The target was a VRR-NUC domain-containing protein from Bacteroidales.

Target sequence: MRDREHQLQVACLNWFRMQHPGKLIHAIPNGGARNIVTAAKLKAEGVVAGVPDLFIPEPSGQYHGLFVEMKVKGGRLQQTQKNMIGKLKERGYKCDVCWSLDDFMKVVNEYFNRHETID

Starting minibinder: SALEARIEALLDRFIEVSQAFQDAADEVYPDGGFEQPSGYRETMYRNKREMRRILAEVDALRRELRAA

Co-folded model of the target and the binder:
Amino acid sequence: MRDREHQLQVACLNWFRMQHPGKLIHAIPNGGARNIVTAAKLKAEGVVAGVPDLFIPEPSGQYHGLFVEMKVKGGRLQQTQKNMIGKLKERGYKCDVCWSLDDFMKVVNEYFNRHETID
Amino acid sequence: SALEARIEALLDRFIEVSQAFQDAADEVYPDGGFEQPSGYRETMYRNKREMRRILAEVDALRRELRAA
């Protein structure tokens, strides 16, 4: 069974690399290997619950970087995600949640250009 | 609207091409190896060109939508 969040995230990464060449983006995997690992092992290796899926370590305007949580339609933030997003915002990062490629494109373009909507 | 529906269809197609692009990469590097079979570069170039074409059309349609 293919994971729709995976497919969406792959598309977002491909779009980002094509539209914003030279800018950094990377995933924050929870042990991203195909092997299943226990929650205890992941925690010991430094995985923190609720950290967003994608990080753009590019300062822009007042922000030190952009974190993005990818959700498919119908997905909702868990409390650990809400808590972590709050902590990241307090530290000067922008944090957004996207449910589509279109959402992701708008969020990223606004982050870098702040004028994507100017016609 | 017809423009919005077409944009949505193009973005769905972009997701499909992105998956095909990734599947081709996974075939080349199944165990993390970096050996490239014959035709790998051509396949990746073709998929990337299709993705660029889709994005260019989406940008054009969005400009039309904003101008309306």

All structures and outcomes here were predicted by computation, and none was tested experimentally.

The first step paired L11I with S18T on the binder's first helix, and the result was predicted to bind worse than the starting design, which remained the reference. Leu11 had rested against the target's Leu101, Asp102 and Met105, whereas isoleucine reached only Leu101. Ser18 had touched the target's Ala11 and formed a hydrogen bond with its Asn14; threonine touched both but lacked the bond. Both new side chains branch close to the backbone, which may have spoiled the fit, though either mutation could have been responsible.

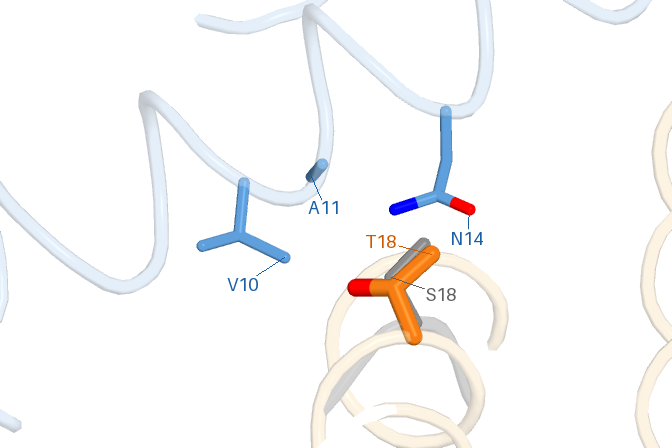
S18T beside target Val10, Ala11 and Asn14, with the old side chain gray, the new one orange and the target's residues blue. Here and below, any dashes link polar atoms that lie close in one sampled model; only those that persist from model to model count as bonds in the text.

S18P, tried alone, was also predicted to bind more weakly. Proline kept neither the serine's contact with target Ala11 nor its hydrogen bond to Asn14. It has no hydroxyl to offer, and because it cannot donate a backbone hydrogen bond, it may also have distorted the binder's helix.

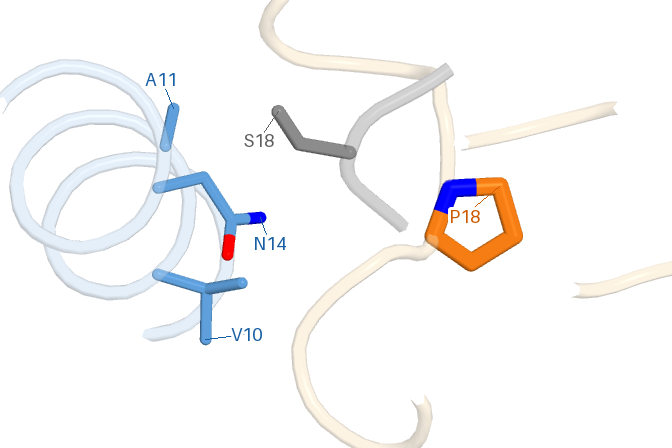
S18P with the target's Val10, Ala11 and Asn14.

With F14R and M51S together, the design was predicted to bind far worse. Phe14, on the first helix, had nestled among the target's Ala11, Asn14, Trp15, Met18 and Leu101, while Met51, on the second, had met the same Met18. The mutant could not be placed reliably on the target. A charge in this largely nonpolar patch and the loss of methionine's reach were both plausible causes.

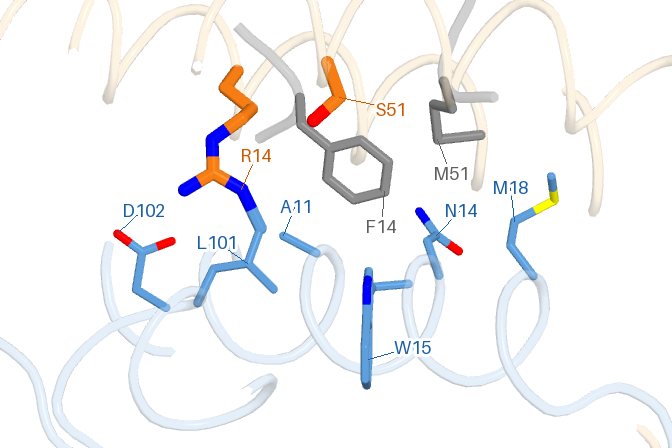
F14R and M51S with target Ala11, Asn14, Trp15, Met18, Leu101 and Asp102.

The next step, S18Q, gave a design predicted to bind much more weakly. Glutamine can form hydrogen bonds, as serine did with target Asn14, yet no dependable bound arrangement emerged. Its extra length was the likely difficulty, since the serine had already been close enough to touch the target's small Ala11.

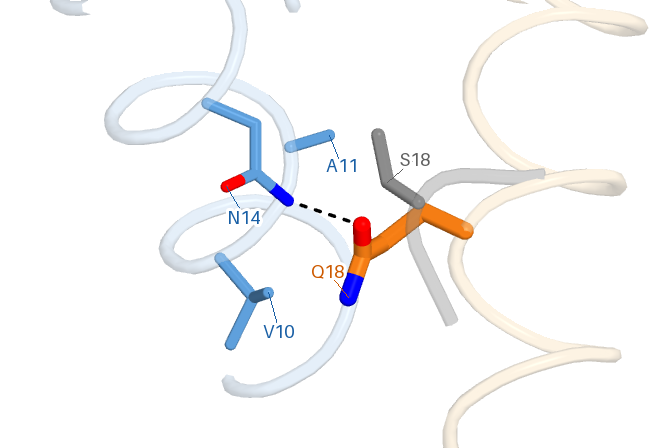
S18Q near Val10, Ala11 and Asn14 of the target.

R66K, near the end of the binder's second helix, left predicted binding about the same. Neither arginine nor lysine made lasting contact with the target, and the exchange preserved the positive charge. Elsewhere, binder Leu55 picked up a contact with target Gln19, to no evident benefit. The mutation was not kept.

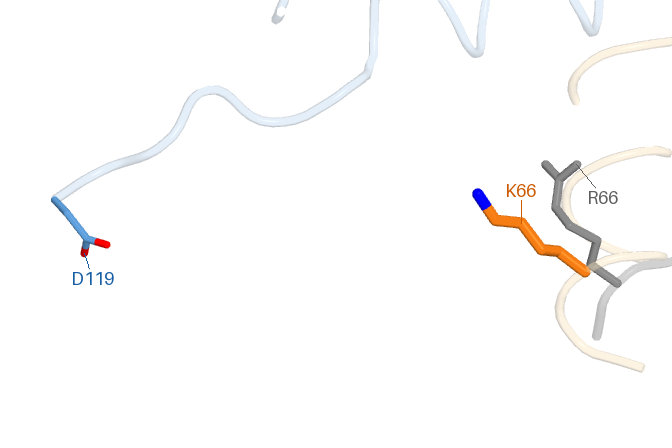
R66K shown with the target's Asp119.

The I15V variant was likewise predicted to bind about as well as the reference. On the first helix, Ile15 had lain against the target's Gln7, Ala11 and Leu101. Valine, one carbon smaller, retained Gln7 and Ala11 but lost Leu101, suggesting that this particular contact contributed little. The reference kept its isoleucine.

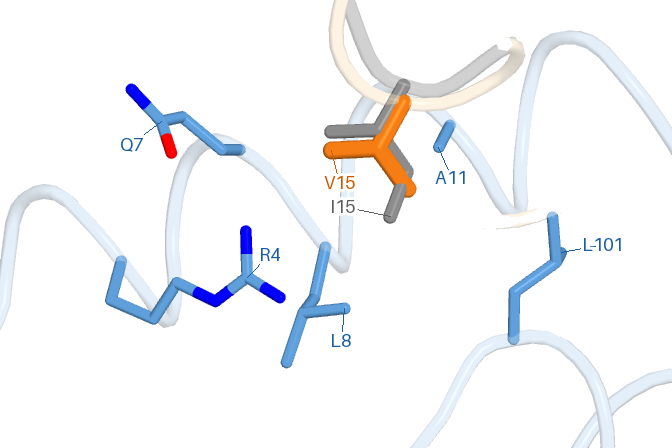
I15V among target Arg4, Gln7, Leu8, Ala11 and Leu101.

After L55Y, on the second helix, the binder was predicted to bind worse. Leucine had made a nonpolar contact with the ring of target Trp15. With tyrosine, the binder's placement was too uncertain for new contacts to be read, but a longer, rigid side chain ending in a hydroxyl may have fitted poorly in the same space.

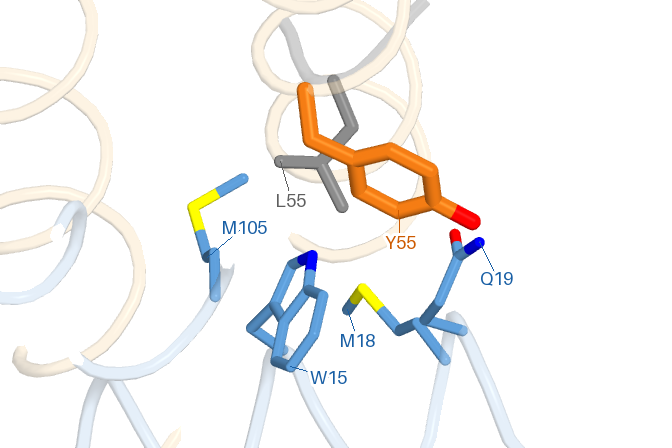
L55Y with target Trp15, Met18, Gln19 and Met105.

Combining F14I with Q19R produced a design predicted to bind more weakly. Of the target residues that had surrounded the phenylalanine ring, isoleucine touched only Leu101. Binder Leu11 lost its own contact with that residue, although binder Met51 gained one with target Trp15. Arg19 lay against target Gln7, just as the glutamine had. The contacts therefore pointed to the missing ring, but this step did not separate the two mutations.

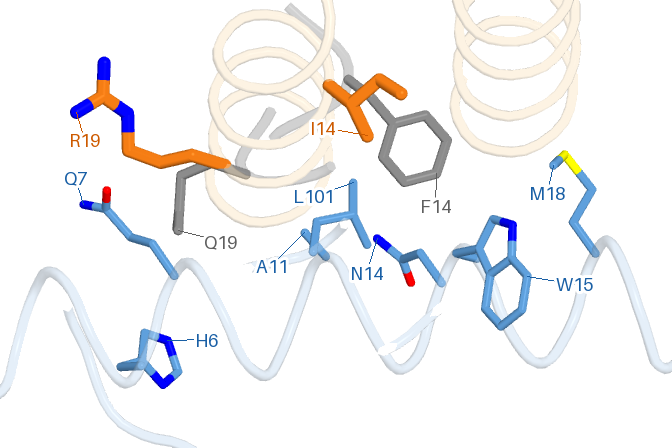
F14I and Q19R with target His6, Gln7, Ala11, Asn14, Trp15, Met18 and Leu101.

F14W and L55F came next, and the pair was predicted to bind worse. Both original residues had leaned on target Trp15, one from each binder helix. Enlarging them together preserved their hydrophobic character but may have crowded that shared surface. The modelled complex was too uncertain to show whether one or both were at fault.

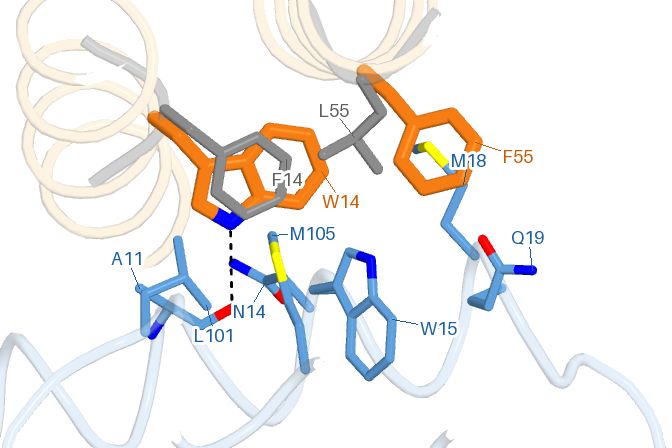
F14W and L55F with target Ala11, Asn14, Trp15, Met18, Gln19, Leu101 and Met105.

The single mutant L11R was predicted to bind far more weakly. Leucine had touched the target's acidic Asp102, with which an arginine could in principle pair, but it had also covered the nonpolar Leu101 and Met105. No trustworthy binding position was found for the mutant. Covering those hydrophobic neighbours probably mattered more than complementing the charge.

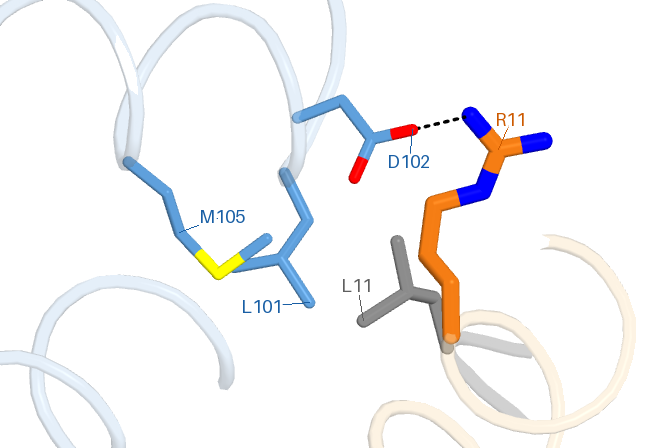
L11R beside the target's Leu101, Asp102 and Met105.

With S18R, the design was predicted to bind much worse than the reference. The serine's close approach to target Ala11 and Asn14 gave way to a poorly defined complex. As with glutamine, the side chain was probably too long for the gap, and arginine added a charge that would be costly to bury.

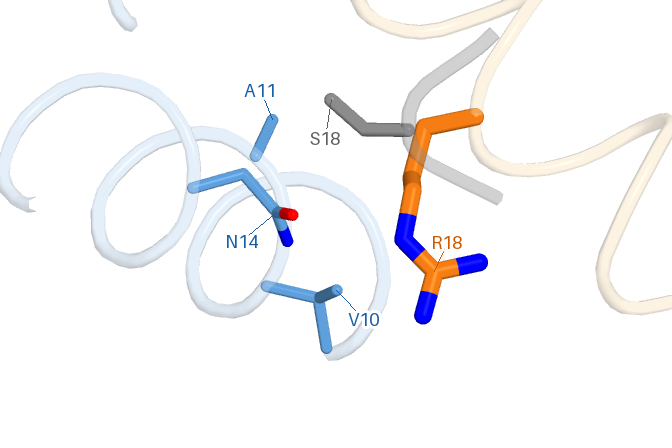
S18R with target Val10, Ala11 and Asn14.

S18Y, too, was predicted to bind far worse. Tyrosine carries a hydroxyl like serine, but holds it at the end of a bulky ring, well beyond the point where serine had met target Asn14. Again the binder had no reliable placement. Similar outcomes for an amide, a cation and an aromatic suggested that size was the common problem.

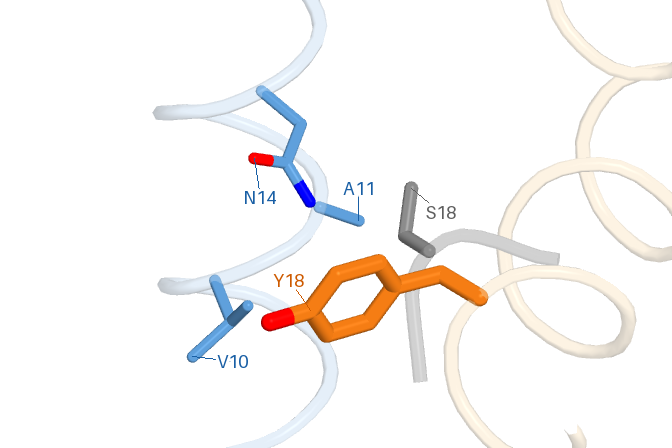
S18Y alongside target Val10, Ala11 and Asn14.

L11I returned, now with M51Q, in a variant predicted to bind more weakly. The original leucine had covered target Leu101, Asp102 and Met105, and the methionine had touched target Met18; their replacements' contacts could not be established. Both designs containing Ile11 had now fared worse, which cast suspicion on it, but a polar glutamine facing the target's methionine could also have contributed.

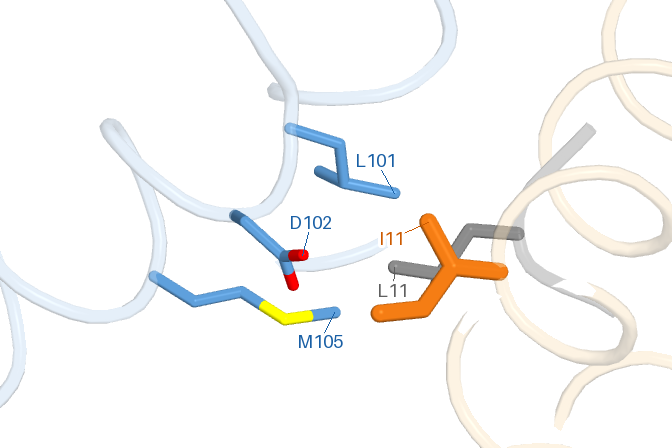
L11I with Leu101, Asp102 and Met105 of the target.

R41L, on the second helix, was predicted to bind more tightly, and this design became the reference. Neither the arginine nor the leucine had a persistent contact with the target, and binder Phe14 ceased to touch target Asn14. The contacts did not explain the gain. An indirect effect on the binder's own fold was possible.

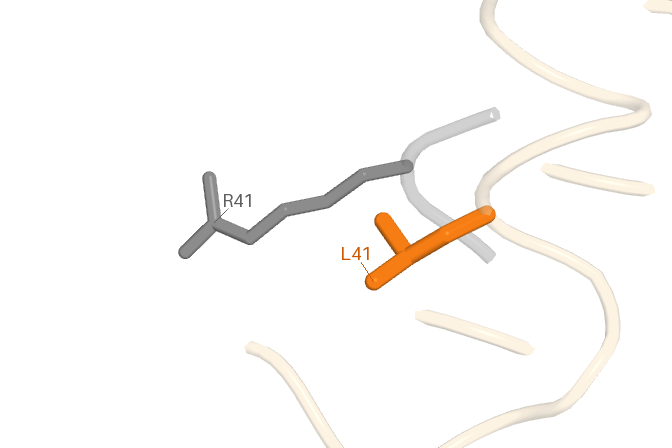
R41L, with the old binder superimposed on the new pose and no target residue near enough to draw.

Adding F14L and Q22E to this reference gave a design predicted to bind far worse. Phe14 had been seated against target Ala11, Trp15, Met18 and Leu101, and Gln22, two turns along the same helix, against target Val10. How the mutant would sit remained unresolved. Leucine may have underfilled the ring's space, and glutamate may have brought an unwelcome charge beside the valine. Neither mutation was retained.

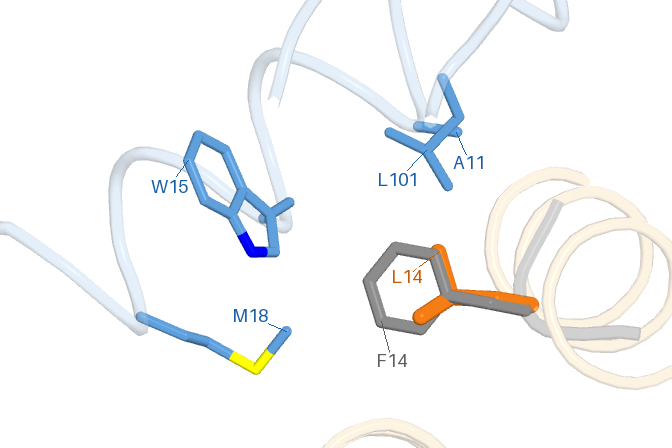
F14L among target Ala11, Trp15, Met18 and Leu101.

S18A and G39P together were predicted to bind better, and both joined R41L in the reference. By this stage Ser18 touched target Ala11 without its earlier hydrogen bond to Asn14, so alanine preserved the remaining contact with a small side chain well suited to a helix. Position 39, in a binder loop, had no stable target contact as glycine or proline, though proline may have stiffened the loop.

The surrounding interface also shifted. Binder Gln19 moved from target Gln7 to Arg2, binder Asp23 formed a salt bridge with that arginine, and binder Gln22 gained a hydrogen bond to target Asn14. Meanwhile, binder Phe14 lost touch with target Met18, as did binder Met51 with target Asn14. The new polar interactions may have accounted for the gain, but it could not be assigned to either mutation alone.

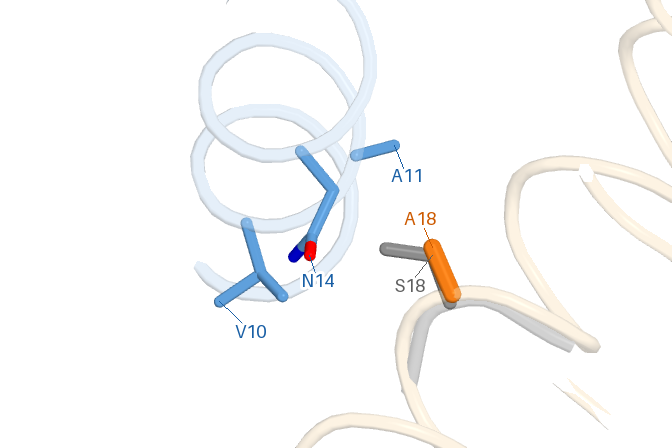
S18A with the target's Val10, Ala11 and Asn14.

With F21Q and K48R, the binder was predicted to bind much more weakly, and the reference stood. On the first helix, Phe21 had lain against target Asn14, whereas glutamine found no consistent partner. On the second, Lys48 had rested on target Met18, which arginine only grazed. Binder Gln22 lost both its contact with target Val10 and its hydrogen bond to Asn14. Some earlier contacts returned, joining binder Phe14 to target Asn14 and Met18, and binder Gln19 to target Gln7, but they evidently did not compensate. The Phe21 ring may have helped position its neighbour, although either mutation could have driven the loss.

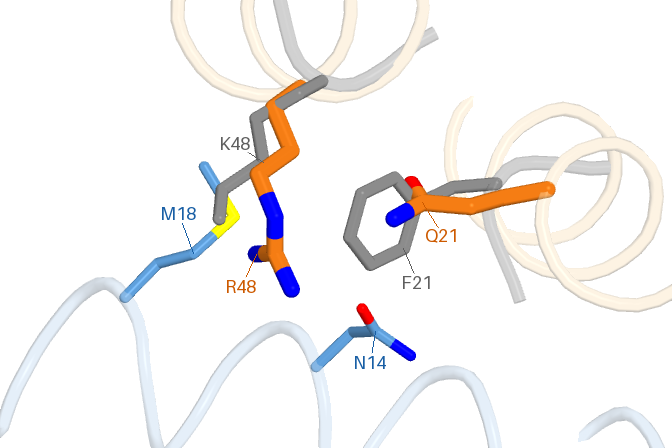
K48R and F21Q with target Asn14 and Met18.

The best design overall carried S18A, G39P and R41L. It was predicted to bind far better than the starting minibinder, and its interface was modelled with confidence.

Final sequence: SALEARIEALLDRFIEVAQAFQDAADEVYPDGGFEQPSPYLETMYRNKREMRRILAEVDALRRELRAA

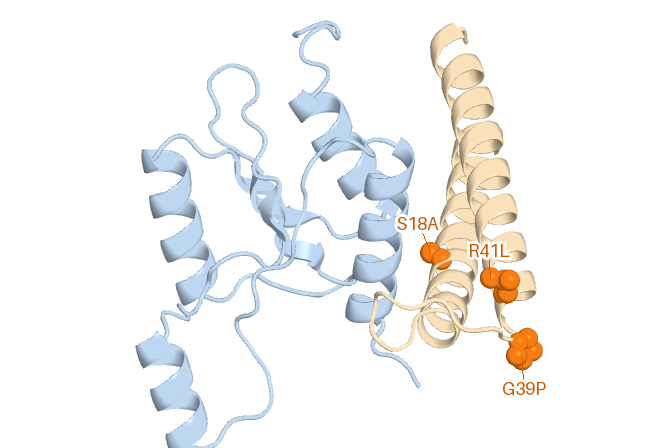
The whole final complex, with the target pale blue, the binder pale orange and the side chains that differ from the start as orange spheres.

For this target, the predictions favored a closely fitted hydrophobic face. On the binder's first helix, that meant Leu11 against target Leu101, Asp102 and Met105, and Phe14 against target Ala11, Trp15 and Leu101. Binder position 15 accepted isoleucine or valine, while position 18, facing target Ala11, did best with a residue as small as alanine or serine. From the second helix, Lys48, Met51 and Arg52 laid long, flexible side chains around target Met18, and Leu55 covered target Trp15, Met18 and Gln19.

Around that face, the favored design set binder Phe21 and a hydrogen-bonding Gln22 against target Asn14, with salt bridges from binder Asp23 to target Arg2 and from binder Arg62 to target Asp102, though none of these was tested in isolation. Away from the interface, it kept Leu41 and Pro39. The predictions argued against bulk or proline at binder position 18, arginine at 11 and tyrosine at 55. On the less direct evidence of paired mutations, they also discouraged replacing Phe14, making Met51 polar, or changing Phe21 and Lys48 together.